Target, the CHC2 zinc finger domain-containing protein from Prevotella: MNRETIQQLRQLPVEGVAERLGLRVTRHKSLCPFHDDHHASLTFNVRRNTYRCFACDAHGGTIDLVMRHFAQGLSRRLPLAG

Starting antibody Fv, with heavy (HC) and light (LC) chains each numbered sequentially: VH: EVQLVESGGGLVKPGGSLRLSCAASGFTISDNSMNWVRQAPGKGLEWVGRILGKLNGFPTDYAAPVKGRFTISRDDSKNTLYLQMNSLKSEDTAVYYCTTGPPGFSSGLGMAYWGQGTLVTVSS VL: QSVLTQPPSVSGAPGQRVTISCTGSSSNIGGGSVVYWYQQLPGTAPKLIIYGNSNRPSGVPDRFSASKSGPSASLAITGLQAEDEADYYCQSFDRSGKYPRVFGTGTKVTVL

All structures and binding changes here are computational predictions, not observations.

## Variant 1

LC G32P was predicted to impair binding. The CDR-L1 glycine had only grazed target H35, H39 and A55, and the variant could not be placed reliably. Proline may have restricted the loop's backbone.

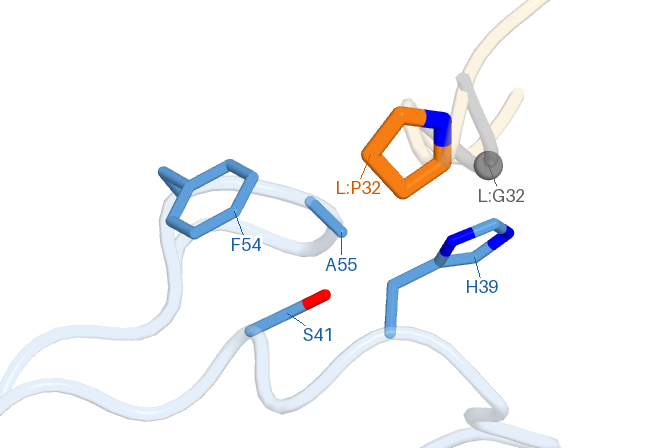
LC G32P near target H39, F54 and A55, with the old side chain gray, the new orange and the target blue. The close-ups each come from a single predicted structure, whose polar contacts are dashed; the text goes by what most predictions agree on, which may be fewer bonds.

## Variant 2

With HC R50N + HC A112L + LC G31Y, predicted affinity decreased, and the binding mode was uncertain. HC R50 had formed a salt bridge with target D57, which neutral asparagine could not replace. HC A112 had no steady contact and LC G31 only brushed target H39, but no swap could be blamed individually.

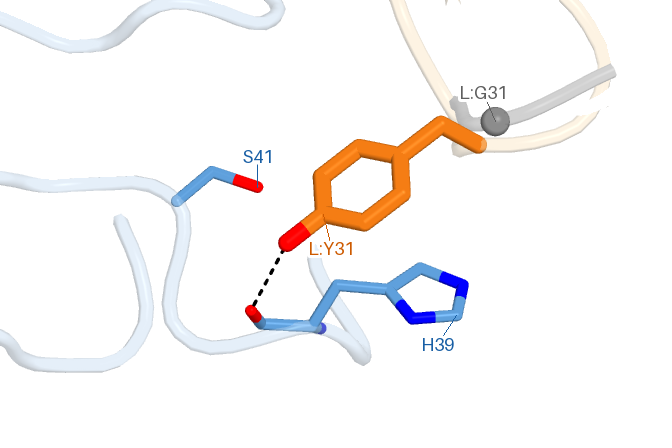
LC G31Y near target H39 and S41.

## Variant 3

HC L52I + HC L55F + LC G32H + LC S58D left predicted affinity about unchanged, so the starting design remained the incumbent. HC I52 preserved packing on target H59, HC F55 reached target I63 and D64, and LC H32 met target H39. LC D58 traded a backbone hydrogen bond to target L80 for a salt bridge with target R77. Losses elsewhere, including HC D61's salt bridge to target R52, may have offset these gains.

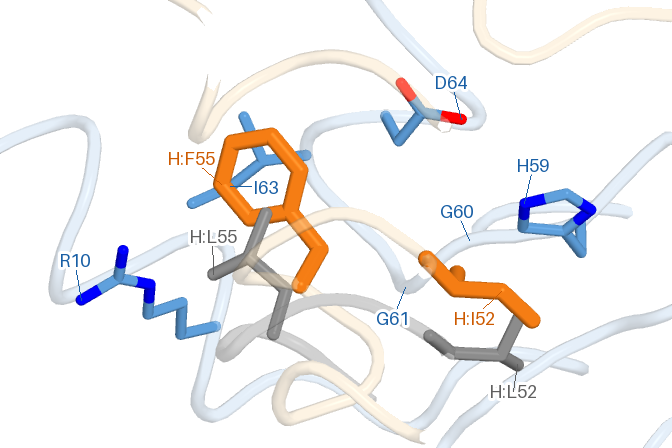
HC L55F + HC L52I near target H59, I63 and D64.

## Variant 4

HC G57I + HC F105Y + LC G31Y + LC Y99W was expected to be a stronger binder and became the incumbent. Both glycines had made only glancing contact; now HC I57 packed on target R48, and LC Y31 lay against target H39 with a backbone hydrogen bond. HC Y105 kept target D64 and M67 but exchanged I63 for R68. LC W99 reached target F54 and A55, where tyrosine had found no steady partner. Larger side chains plausibly buried more surface, though the credit could not be divided.

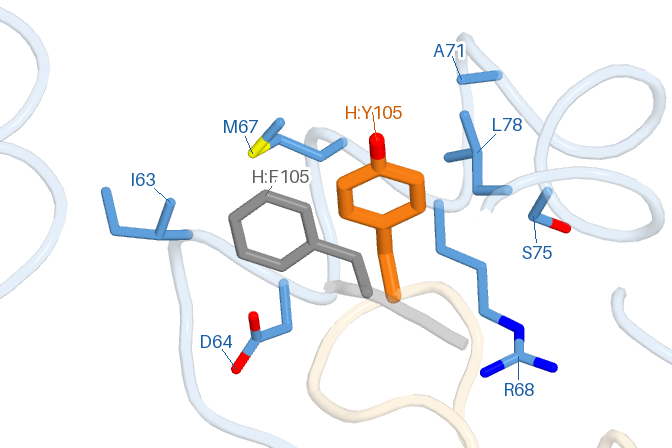
HC F105Y near target D64, M67 and R68.

## Variant 5

LC F93L was expected to reduce affinity sharply. The CDR-L3 ring had covered target A55, C56 and D57, and leucine yielded no dependable model of the complex. This patch apparently needed a broad, flat face as well as hydrophobicity.

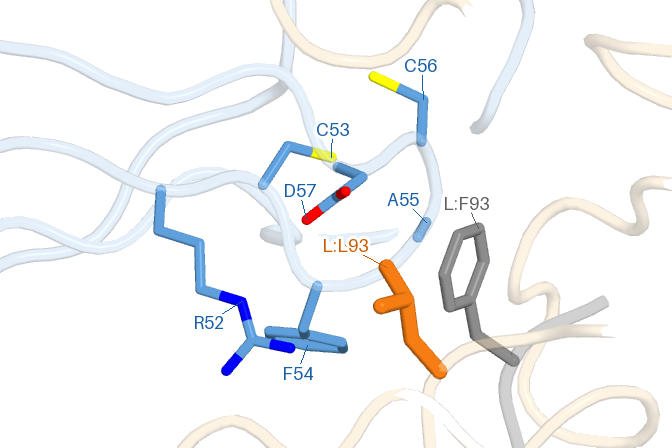
LC F93L near target A55, C56 and D57.

## Variant 6

Predicted affinity decreased with HC G104Q. The CDR-H3 glycine had skimmed target H59, D64 and R68, whereas glutamine found no steady partner. HC Y105 also lost its packing on target R68, suggesting that glycine helped shape the loop.

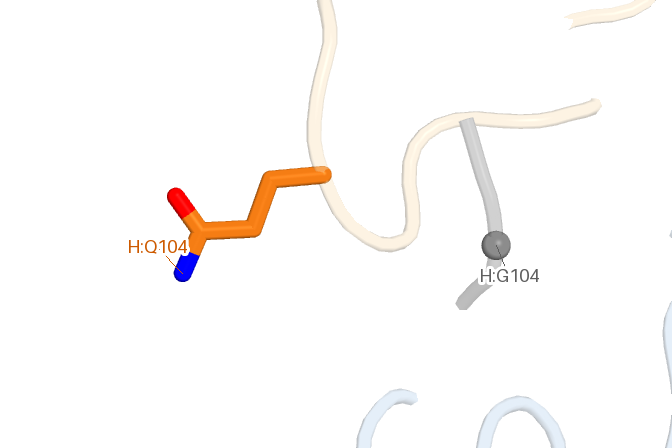
HC G104Q, with the old binder overlaid on the new pose.

## Variant 7

HC P59R + HC G104S + HC G108R was expected to be a much weaker binder and had no reliable pose. HC P59 had lacked steady contact, while HC G108 had lain just beside target C56, D57 and A58. Replacing both CDR-H3 glycines may have distorted or crowded the loop.

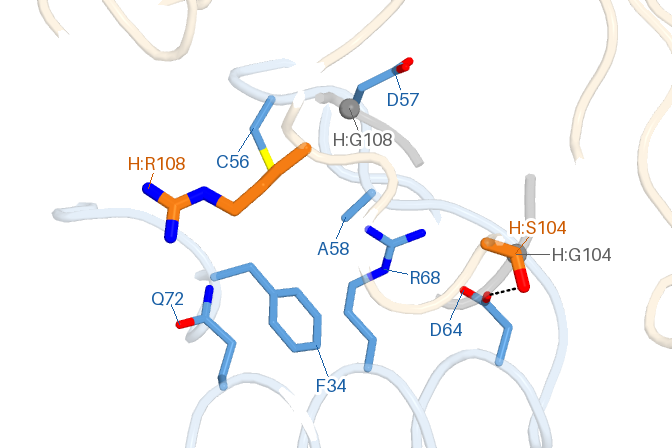
HC G108R + HC G104S near target C56, D57 and R68.

## Variant 8

HC N32Y + HC L55V + HC Y105K + LC N55D was predicted to impair binding severely, and its placement was unresolved. The swaps altered HC L55's packing on target G60 and G61, LC N55's on target R76, and HC N32's slight contact with target L80. Lysine at HC 105 was one suspect, putting a positive charge where a ring had rested against target M67 and R68.

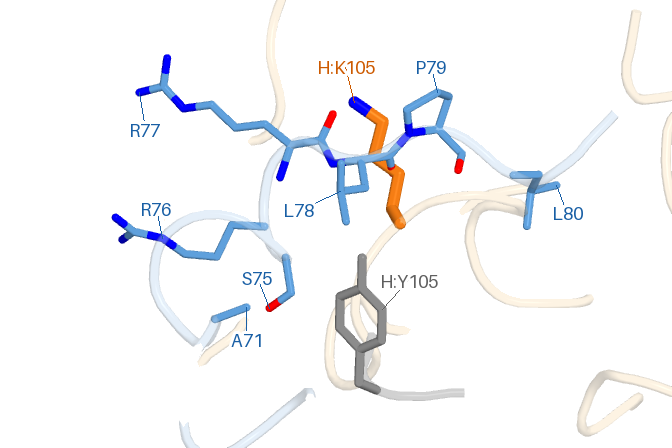
HC Y105K, overlaid on the earlier pose, near target A71, R76 and L78.

## Variant 9

Predicted affinity increased with HC L55E + HC S106L + LC P100S, making this the incumbent. HC E55 retained packing on target G60 and added a salt bridge to target R10, despite the nearby negative target D64. Its CDR-H2 neighbor, HC N56, gained hydrogen bonds to the backbone of target Y51 and G60. HC 106 still only grazed target R68, and LC 100 still lacked steady contact, so glutamate was the likeliest contributor, although never tested alone.

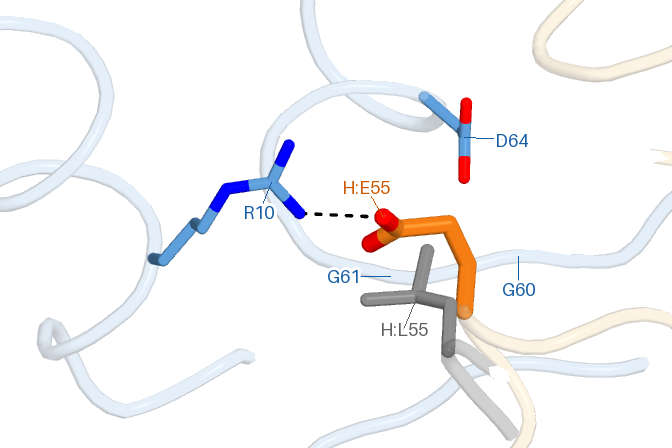
HC L55E near target R10, G60 and D64.

## Variant 10

HC S107A + HC G108E + LC V34I was expected to reduce affinity greatly and gave no trustworthy pose. Alanine removed the hydroxyl through which HC S107 had hydrogen-bonded to target H59 and R68. Glutamate brought negative charge near target D57, and isoleucine enlarged a valine already seated against target H35 and C56. Any of these could have contributed.

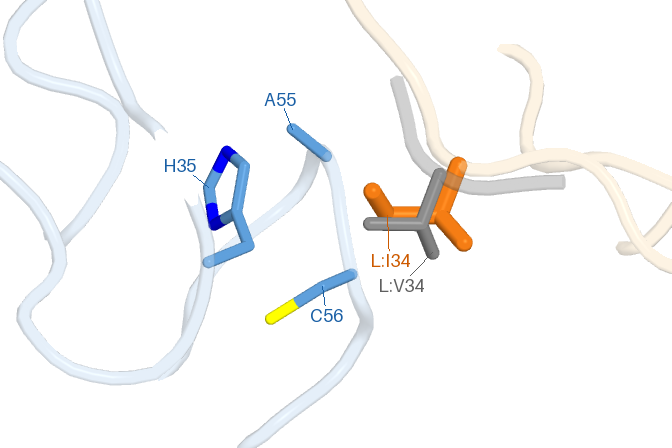
LC V34I near target H35, A55 and C56.

## Variant 11

LC R101I was predicted to improve binding and was carried forward. The arginine's salt bridge to target D57 disappeared, and isoleucine made no steady contact. Elsewhere in CDR-L3, LC R95 gained a hydrogen bond to target S41 and packing on target F54, while LC W99 bonded to the F54 backbone. The benefit therefore seemed indirect, perhaps from the loop resettling.

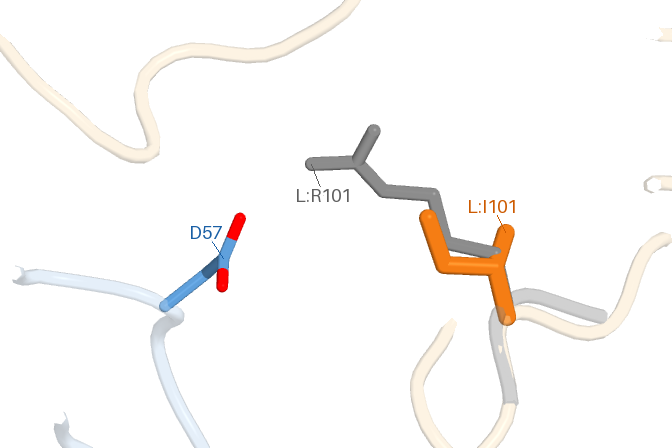
LC R101I near target D57.

## Variant 12

With HC S33W + HC N56D + LC S33K, predicted affinity decreased steeply, and the pose became uncertain. Aspartate could not donate the hydrogen bonds that HC N56's amide had presumably offered the backbone of target Y51 and G60. The serines had been only marginally engaged, HC S33 with target H59 and LC S33 with target F54 and A55, but their larger replacements may also have interfered.

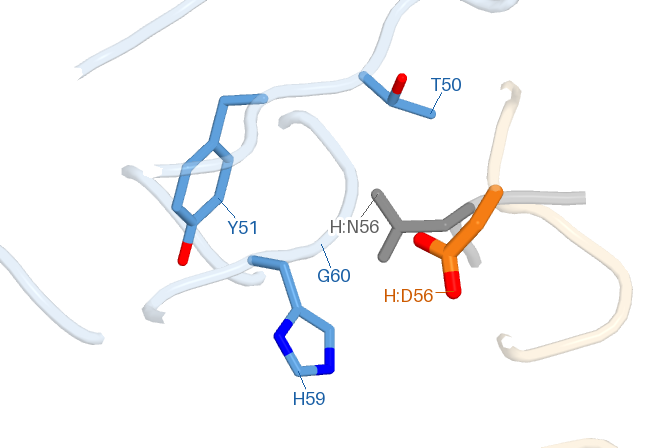
HC N56D, overlaid on the earlier pose, near target Y51, H59 and G60.

## Variant 13

HC G108L was expected to be a far weaker binder. Leucine packed on target F34 and A58, but HC S107 lost its hydrogen bond to the target H59 backbone and HC Y105 lost target A71. This lone swap suggested that a side chain here displaced more valuable contacts.

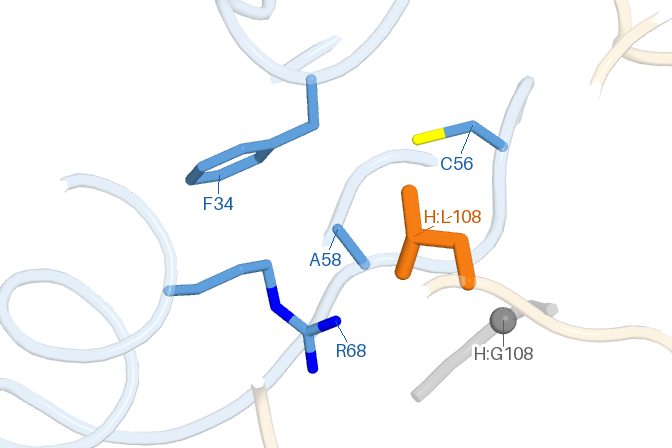
HC G108L near target F34 and A58, with the old binder overlaid on the new pose.

## Variant 14

HC F58W + HC G108Y + HC L109V was predicted to impair binding heavily. HC W58 gained packing on target N45, R52 and F54, but HC Y108 made only faint contact and HC V109 none that held. HC N56 lost its bond to target Y51. The result again fitted a need for glycine at HC 108.

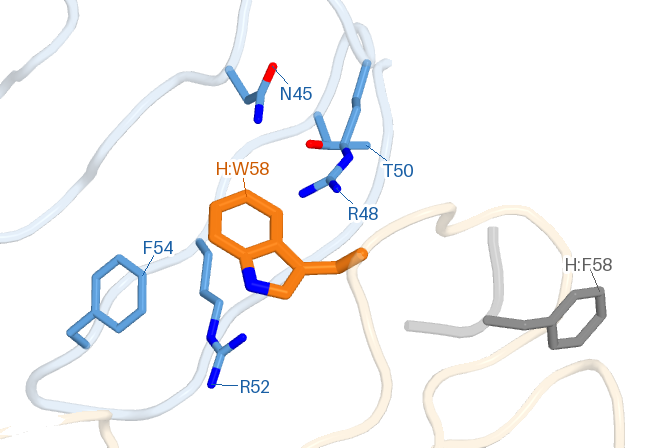
HC F58W near target N45, R52 and F54, with the old binder overlaid on the new pose.

## Variant 15

LC Y36I was expected to leave affinity much the same and was not kept. Tyrosine's hydrogen bond to the target C56 backbone vanished, and isoleucine found no partner. New packing of LC S33 on target A55 and LC W99 on target D57 may have compensated.

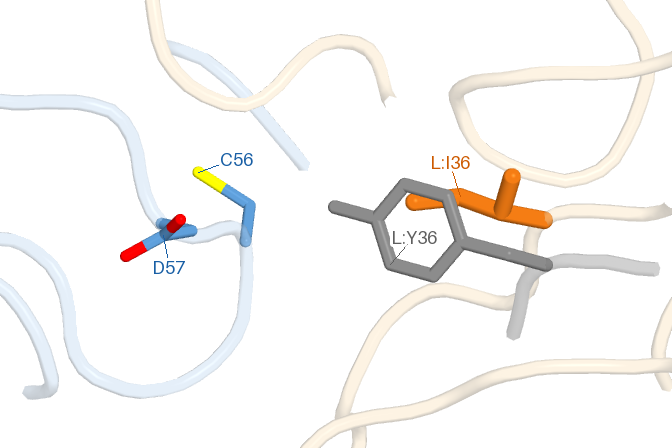
LC Y36I near target C56 and D57.

## Variant 16

Predicted affinity decreased markedly with HC E55R + HC F58Y + LC F93Q, and no convincing pose emerged. Arginine reversed the charge facing target R10, while glutamine removed the ring covering target A55 to D57. Both were likelier causes than the swap at HC F58, which had lacked steady contact.

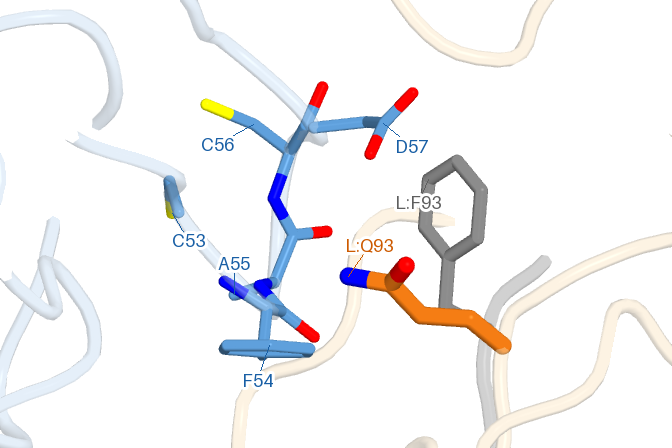
LC F93Q near target A55, C56 and D57.

## Variant 17

HC I57Y + HC Y105I + HC S107M was expected to reduce affinity substantially. HC Y57 packed on target R48 and T50 but lost the backbone hydrogen bond to R48. HC I105 kept only target M67, and HC M107 could not reproduce serine's side-chain hydrogen bonds. A weakened CDR-H3 grip was a plausible explanation.

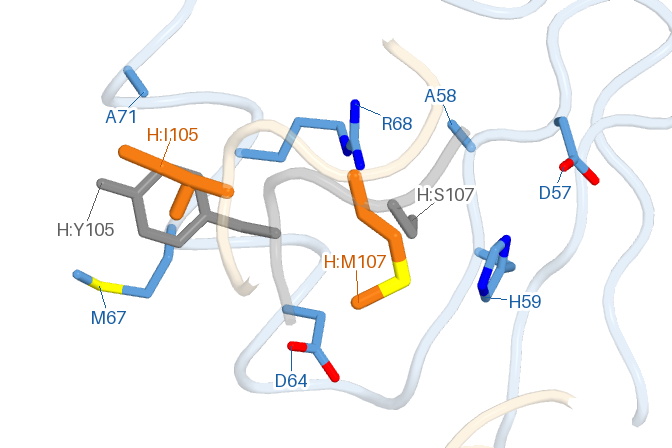
HC S107M + HC Y105I near target H59, M67 and R68.

## Variant 18

HC Y105F + HC L109I + HC Y113R + LC Y51H was expected to be a much weaker binder. HC F105 retained tyrosine's contacts, and HC 109 and 113 had been peripheral. LC H51, in the framework, lost packing on target L80, while HC N56 lost target Y51 and H59. These changes did not single out a cause.

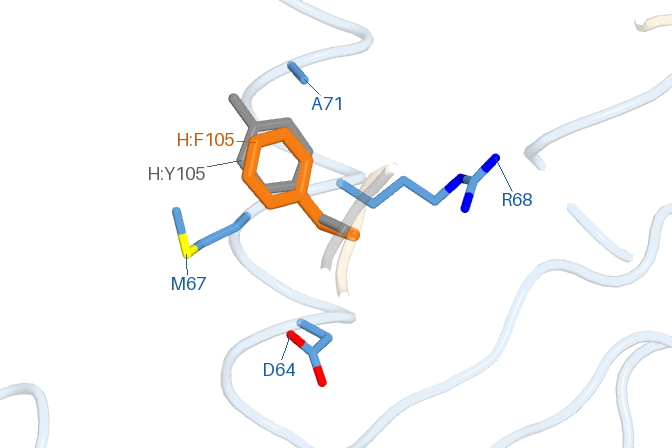
HC Y105F near target D64, M67, R68 and A71.

## The resulting design

Variant 11 was the overall best, with a confidently modelled interface and far higher predicted affinity than the start. It carried HC L55E + HC G57I + HC F105Y + HC S106L + LC G31Y + LC Y99W + LC P100S + LC R101I.

Final sequence: VH: EVQLVESGGGLVKPGGSLRLSCAASGFTISDNSMNWVRQAPGKGLEWVGRILGKENIFPTDYAAPVKGRFTISRDDSKNTLYLQMNSLKSEDTAVYYCTTGPPGYLSGLGMAYWGQGTLVTVSS VL: QSVLTQPPSVSGAPGQRVTISCTGSSSNIGYGSVVYWYQQLPGTAPKLIIYGNSNRPSGVPDRFSASKSGPSASLAITGLQAEDEADYYCQSFDRSGKWSIVFGTGTKVTVL

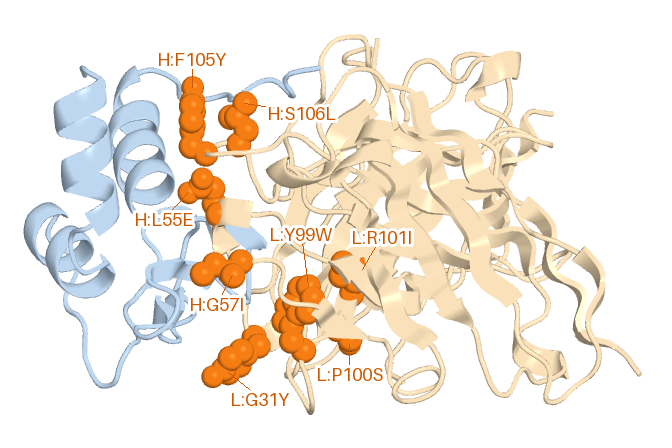
The final complex, with the target pale blue, the binder pale orange and changed side chains as orange spheres.

The predictions favored aromatic rings at LC 93, over target A55 to D57, and at HC 105, along the target helix from D64 to A71. They also favored glycine at HC 108 and HC 104.

With less certainty, because these swaps came in groups, they favored HC S107 and HC N56 as hydrogen-bonding partners around target H59, an acid at HC 55 facing target R10, and larger side chains at HC 57, LC 31 and LC 99 against target R48, H39 and F54. The best model also retained salt bridges from HC R50 to target D57 and from HC D61 to target R52.

Not every polar contact was needed: LC Y36 was replaceable, and isoleucine was preferred to LC R101. The clearest swaps to avoid were proline at LC 32, loss of the LC 93 ring, and added bulk at the CDR-H3 glycines, even where it created new packing.